A binder for this site on L-fucose mutarotase from jawed vertebrates faces a mixed surface of helix, strand and loop, where leucines lie among glutamates. Covering nonpolar groups releases water favorably, but burying a charge is costly unless it finds a partner. The binder here is a nanobody. Its structures, and every judgment of whether a change strengthens, weakens or preserves binding, come from computation rather than measurement.

Target sequence: MVVLKGIPALLSPELLYALARMGHGDTIVLADMNFPTSSICKCGPEEIRADGLGIPQLLEAVLKLLPLDTYVESPSPLEKIERFEFYQQAKKAFAIVATGETALYGNLILKKGVLAPEALF

Starting nanobody: EVQLVESGGGLVRAGGSLRLSCAASLRILRYVDHVVGWFRQDPGKEREFVAAINWKDGSTSYPDSVKGRFTISKDNARNAVYLQMNNLKPEDTAVYYCAVRLLIFRGEDEYDYWGQGTQVTVSS

Computed backbone of the complex, before any changes:
Amino acid sequence: MVVLKGIPALLSPELLYALARMGHGDTIVLADMNFPTSSICKCGPEEIRADGLGIPQLLEAVLKLLPLDTYVESPSPLEKIERFEFYQQAKKAFAIVATGETALYGNLILKKGVLAPEALF
Amino acid sequence: EVQLVESGGGLVRAGGSLRLSCAASLRILRYVDHVVGWFRQDPGKEREFVAAINWKDGSTSYPDSVKGRFTISKDNARNAVYLQMNNLKPEDTAVYYCAVRLLIFRGEDEYDYWGQGTQVTVSS
């Protein structure tokens, strides 16, 4: 738990560090409990634990800090082939956040955008 | 703290009109496809679906009980949704709730966020 002004307390130091290190165009995945996070993270992405957190709450907190300049699409397919392509995209992420989400949610990929100059202050 | 805020409820005579508003302060809604819905509930009864609008394509859905009388609409600039209720009947008396369903999840058609509700009372 992080206790800082303007920072949602549920954002861990590890997650904050990852968000700050991401460059424009880097991605981060928010994954439910059934997602093969540890296996995929062996291919490159940093594994970040957020056990016990739900995805909707975590996402709202992340969006307070992480700029996005593109509309977020859910790559969670209804078919097995689309699921394979999502795993391929997840392997390219900067980090994957393993959450405690138990419901069948589509896993999310967030792509870091650019802060507008007026928002930097 | 409050993510969805309903307003516009009140007391109206049968045959009258009210316009409910739902203001959302959720950042996620700028980036994710979603559906905004209105529900209503009398004490001790099951919650009833009233209207829904898909934010991306603007498509709407209504049950037969309100079709033709109620209209859901959205305002992209204000990130707000409205429920125009015309020709109100005493049977429309209920607490009305705004709710949001995120379309990025594979789960059931469950709504992810709920407002606190606003009372609508239609007198004879």

Numbering is sequential along each chain, with no antibody scheme applied. Substitutions are always in the binder, and each candidate is made from and compared with the working design, the best so far. Initially that is the starting nanobody, which has no reliably modelled position on the target, so its residues have no assignable contacts.

The first candidate makes I104F and G107Y in CDR3. The predicted outcome is a loss of affinity. The two added aromatic rings yield no dependable pose, so contacts cannot explain the result.

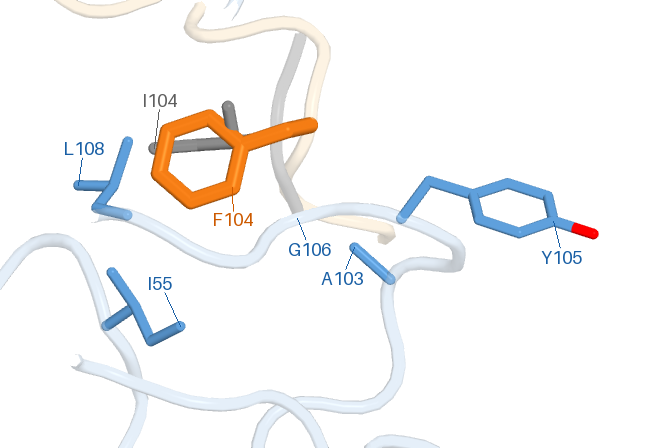
I104F near target I55, Y105 and L108, with the old binder laid onto the new pose, the old side chain gray, the new one orange and target residues blue. Dashes in these pictures mark polar contacts in a single prediction; the text goes by what most predictions agree on, which may be fewer bonds.

Next come Y31F in CDR1, removing a hydroxyl, and R106K in CDR3, keeping a positive charge. The computed change in binding is a decrease. These substitutions are conservative, and the placement stays uncertain.

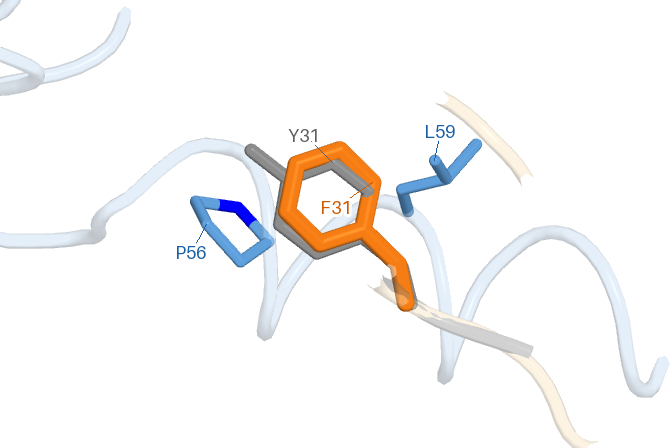
Y31F near target P56 and L59, with the old binder laid onto the new pose.

Y31L and I104L put leucine in both loops. If they are applied, binding is expected to go down. Again there is no trustworthy interface from which to read a cause.

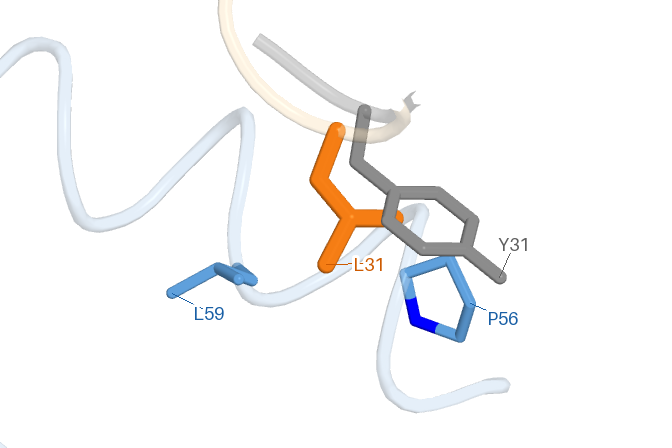
Y31L near target P56 and L59, with the old binder superimposed on the new pose.

L26M and Y31G give CDR1 a more flexible side chain and remove a ring. Binding-wise, the variant is predicted to be impaired. Glycine may loosen the loop, but the pose is too uncertain to tell.

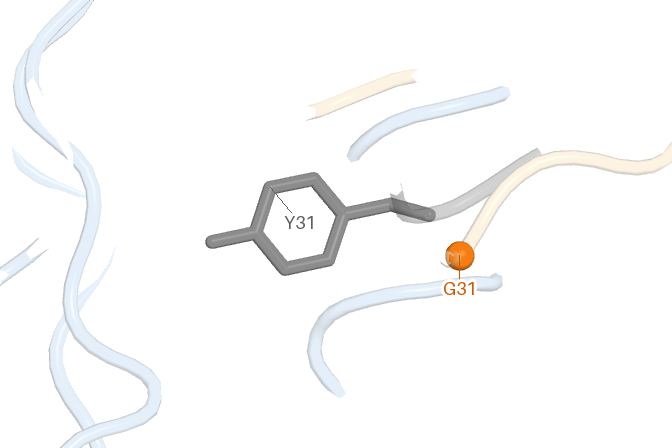
Y31G, with the old binder laid onto the new pose and no target residue near enough to draw.

V32M lengthens a CDR1 side chain, while F105L makes a CDR3 side chain aliphatic. The prediction is a loss of affinity, with the nanobody still unplaced.

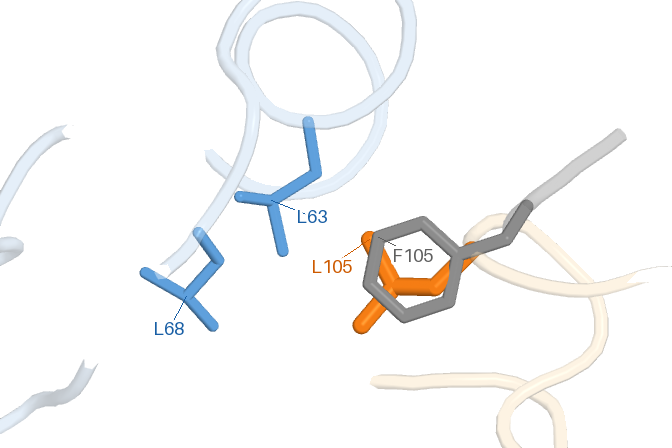
F105L near target L63 and L68, with the old binder overlaid on the new pose.

L26Q adds a polar amide to CDR1, and F105M replaces the CDR3 ring with a flexible chain. Computed binding decreases, again without interpretable contacts. The starting nanobody remains the working design.

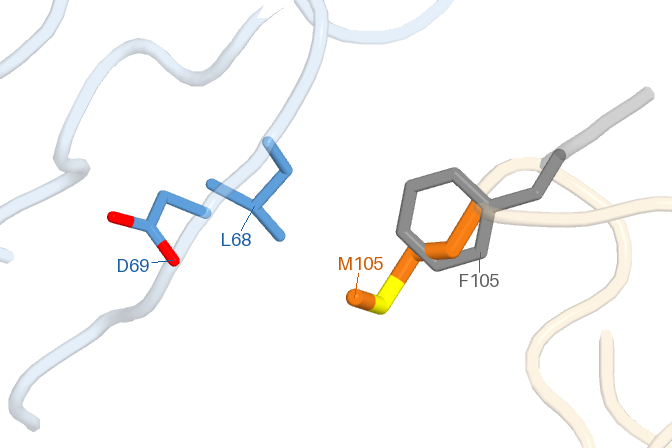
F105M near target L68 and D69, with the old binder laid onto the new pose.

V32L extends a CDR1 side chain by one carbon, and I104R puts a charge in CDR3. With these applied, binding is expected to go up sharply, and a credible pose emerges. Binder L32 rests against target L59 and L108. Binder R104 lies along target E73, forms a salt bridge with it, and hydrogen bonds to the backbone of target S74 and Y105.

Arginine can pair with an acid while donating hydrogen bonds in several directions, which plausibly fixes an orientation as isoleucine cannot. Leucine may add nonpolar fit, and their contributions cannot be separated. Both enter the working design.

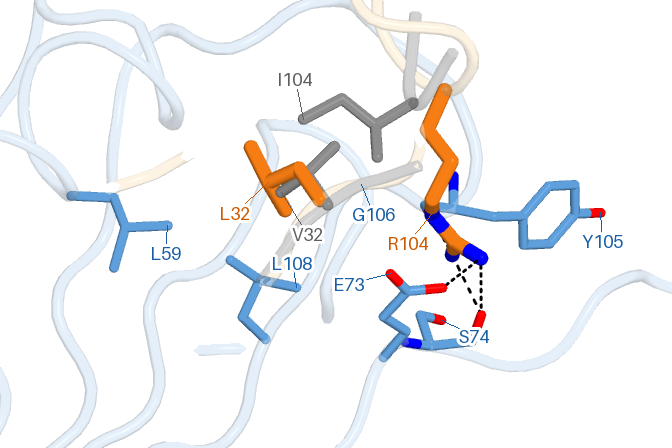
I104R and V32L among target L59, E73, S74, Y105 and L108, with the old binder laid onto the new pose.

The next candidate combines R27L and F105Y. In CDR1, R27 touches target E60, L63 and K64, forming a salt bridge with E60 but sitting near the like charge of K64. Binder F105 covers target I55, P56, E101 and G106. The variant's predicted binding is improved.

Binder L27 keeps the packing and a backbone hydrogen bond to target E60, shedding both the salt bridge and the likely repulsion. Binder Y105 keeps the ring's contacts, adds target A103 and hydrogen bonds to the backbone of target G106. Either change could account for the gain, and both are carried forward.

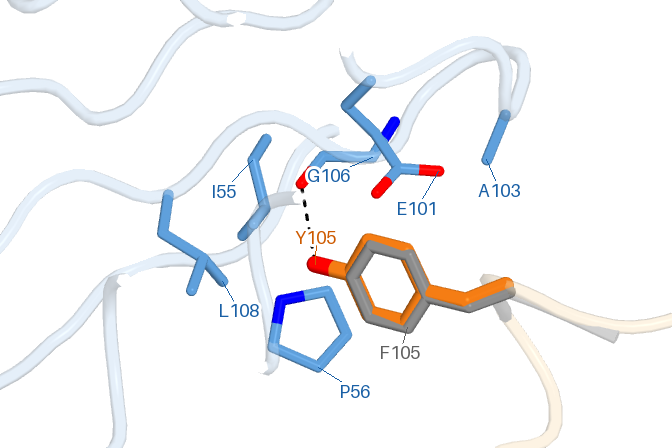
F105Y with target I55, P56, E101, A103, G106 and L108.

Y31R and R104I follow. Binder Y31 lies against target L63, L68 and Y71, with a backbone hydrogen bond to Y71, while R104 engages target E73. The predicted outcome is a large loss of affinity, and the pose becomes unreliable. Removing the salt bridge and bringing a charge to a nonpolar patch are both plausible causes.

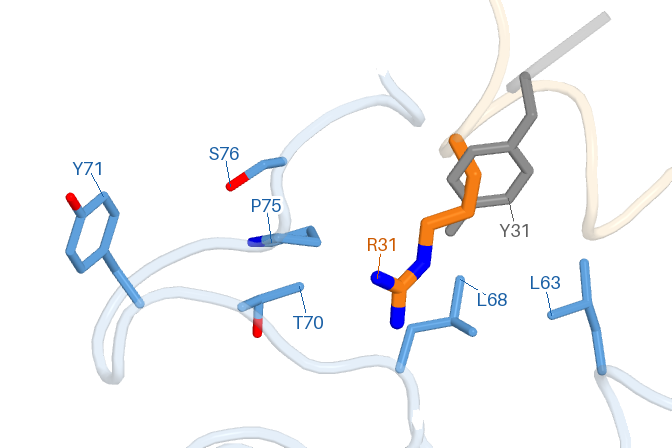
Y31R with target L63, L68, Y71 and P75.

E108P and Y113F both alter CDR3, where E108 has no persistent target contact and Y113 only grazes target P56. The computed change in binding is an increase. Binder F113 now settles against target P56, Q57 and E60, while P108 still makes no lasting contact. Binder E1 and R106 gain salt bridges to target K64 and E101 respectively, and target P56 exchanges binder I28 for D112.

Losing the hydroxyl may let the ring sit closer, and proline may stiffen the loop, though neither is tested alone. Both join the working design.

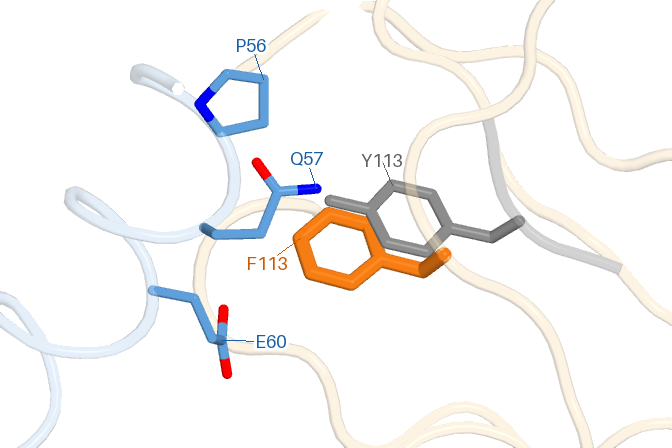
Y113F with target P56, Q57 and E60.

Y31G and D112Y remove the ring on the target's L63, L68 and Y71 patch and enlarge a residue that touches target P56 and makes a backbone hydrogen bond to Q57. With this pair, binding is expected to go down steeply.

Binder G31 only brushes the patch, and Y112 keeps the P56 contact without the hydrogen bond. The pose shifts: binder L32 moves onto target L68 and Y71, but E1 loses its salt bridge and L26 and L27 lose interactions with target E60. CDR1 seems to rearrange around the missing ring, though the added bulk at 112 may contribute.

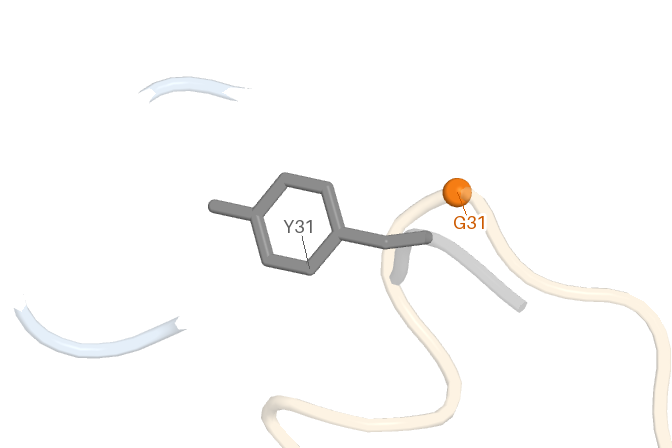
Y31G, with the old binder overlaid on the new pose and no target residue within drawing range.

Y31F and R106Y take the hydroxyl from that same ring and replace the binder's partner for target E101. Predicted binding is badly impaired. Binder F31 keeps target L63, L68 and the backbone bond, but stops packing against Y71. Binder Y106 lies on target S76 and P77 instead of pairing with E101. The pose shifts and R104 loses target E73 and S74, so disrupted CDR3 charge pairing may matter as much as the hydroxyl.

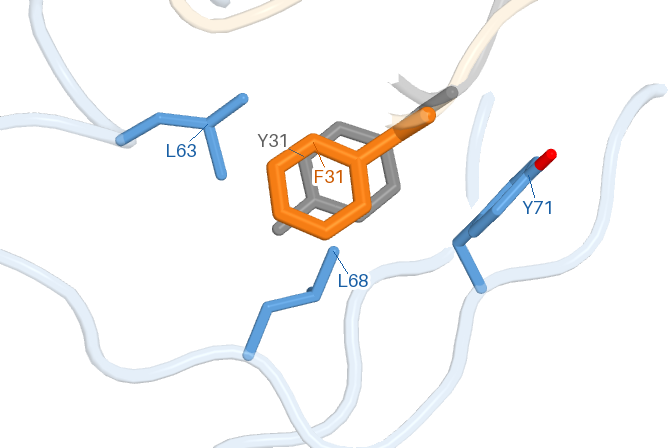
Y31F with target L63, L68 and Y71.

Y31L and Y105E replace two binder rings, one on the target's L63 patch and one spanning target I55, P56, E101, A103 and G106. The prediction is a large loss of affinity.

Binder L31 keeps target L63 and L68 but loses Y71. Binder E105 abandons the ring's contacts and touches the target's own Y105. Binder R104 switches from target E73 to E101, and L32 leaves target L59. An acid probably suits this largely nonpolar spot poorly, especially beside another glutamate.

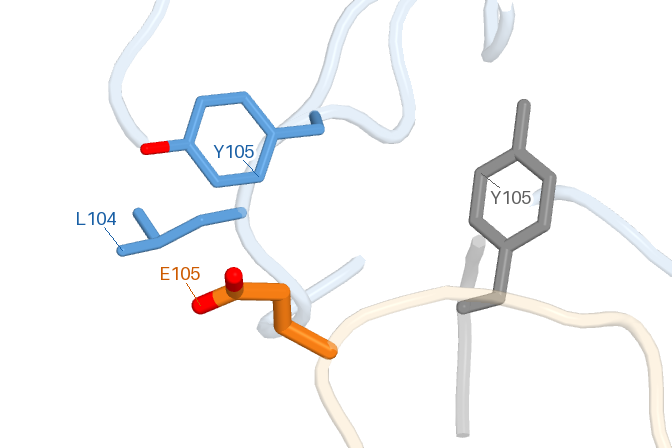
Y105E near target L104 and Y105, with the old binder laid onto the new pose.

L32T and R104N change the binder residues touching target L59 and E73, respectively. Computed binding decreases greatly. Binder T32 has no stable contact, and N104 retains only the hydrogen bond to the target Y105 backbone. Binder L27 and I28 also stop packing against target E60. Asparagine is short and neutral, so it cannot supply the salt bridge, while threonine offers less nonpolar surface than leucine.

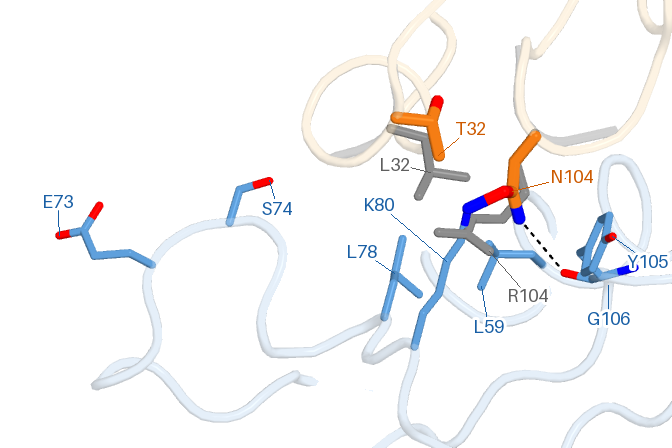
R104N and L32T with target L59, E73, S74 and Y105.

L32T is next paired with D112S, again altering the contact with target L59, along with the residue beside target P56 and Q57. If both are applied, binding is expected to go down markedly.

Binder S112 preserves the aspartate's contacts. Binder T32 trades target L59 for a hydrogen bond to E73, and binder Y105 loses target A103. This points tentatively to position 32: a hydrogen bond that competes with water may not repay lost hydrophobic packing.

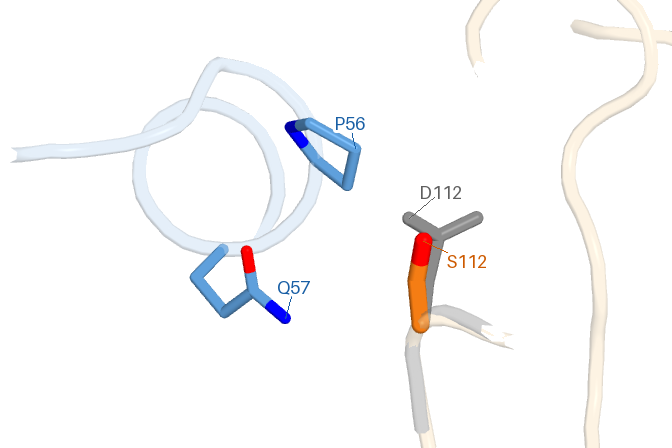
D112S with target P56 and Q57.

L32I and Y105G reshape the side chain on target L59 and remove the ring over target I55 and P56. The variant is predicted to be impaired in binding, though less severely than the preceding one.

Binder I32 keeps target L59 and adds Y71, while G105 merely skims target A103 and L104. Binder L103 takes up target I55, and D33 hydrogen bonds to target Y71 as Y31 lets go of it. The E1 salt bridge disappears. Neighboring residues apparently make up for part of the missing ring.

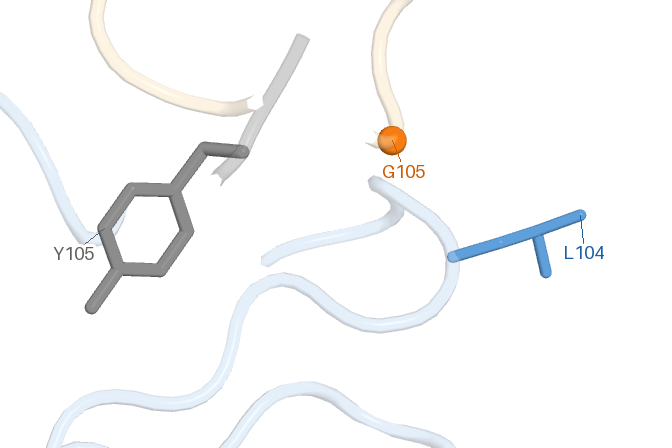
Y105G near target L104, with the old binder superimposed on the new pose.

R104N and Y105Q put amides in place of the binder's partner for target E73 and its adjacent ring. The predicted outcome is a large loss of affinity. Binder N104 only grazes target Y105, and Q105 makes faint contact with target A103, L104 and G106. Binder L32 gains target Y71, evidently too little to offset the lost charge pair and aromatic packing.

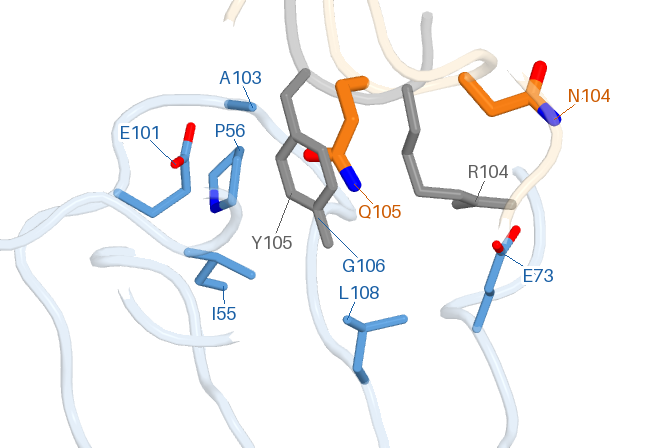
Y105Q and R104N with target I55, P56, E73, E101 and G106.

The best design overall carries R27L, V32L, I104R, F105Y, E108P and Y113F. Its interface is modelled with confidence, and its predicted binding is far better than the start's.

Final nanobody: EVQLVESGGGLVRAGGSLRLSCAASLLILRYLDHVVGWFRQDPGKEREFVAAINWKDGSTSYPDSVKGRFTISKDNARNAVYLQMNNLKPEDTAVYYCAVRLLRYRGPDEYDFWGQGTQVTVSS

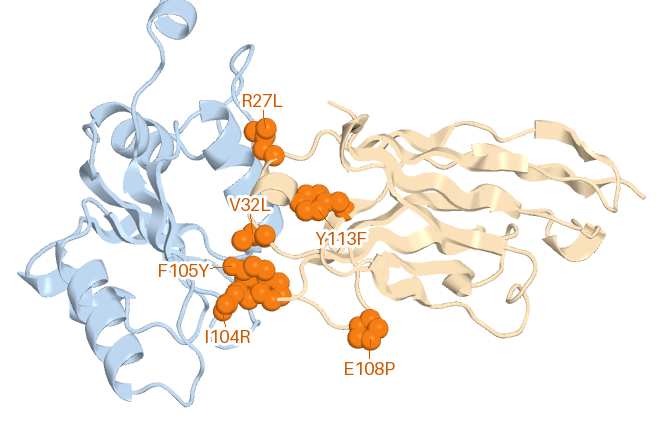
The final complex, with the target pale blue, the binder pale orange and side chains that differ from the start as orange spheres.

The predictions favor hydrophobic coverage of the target's helix, bordered by matched charges. In CDR1, they favor leucine at 27 against target E60, L63 and K64, tyrosine at 31 over L63, L68 and Y71, and an aliphatic side chain at 32 on L59. Binder L26 and I28 add packing around target E60.

In CDR3, they favor arginine at 104 for target E73 and the nearby backbone, tyrosine at 105 between I55, P56 and G106, and phenylalanine at 113 against P56, Q57 and E60. Binder R106 and E1 complement target E101 and K64, and binder L102 and D112 help cover target P56.

They argue against replacing either tyrosine, making position 32 polar, or removing the arginines at 104 and 106. Because every substitution came with a partner, these preferences are inferences from pairs, firmest where a pattern recurs, as at 31, 104 and 105.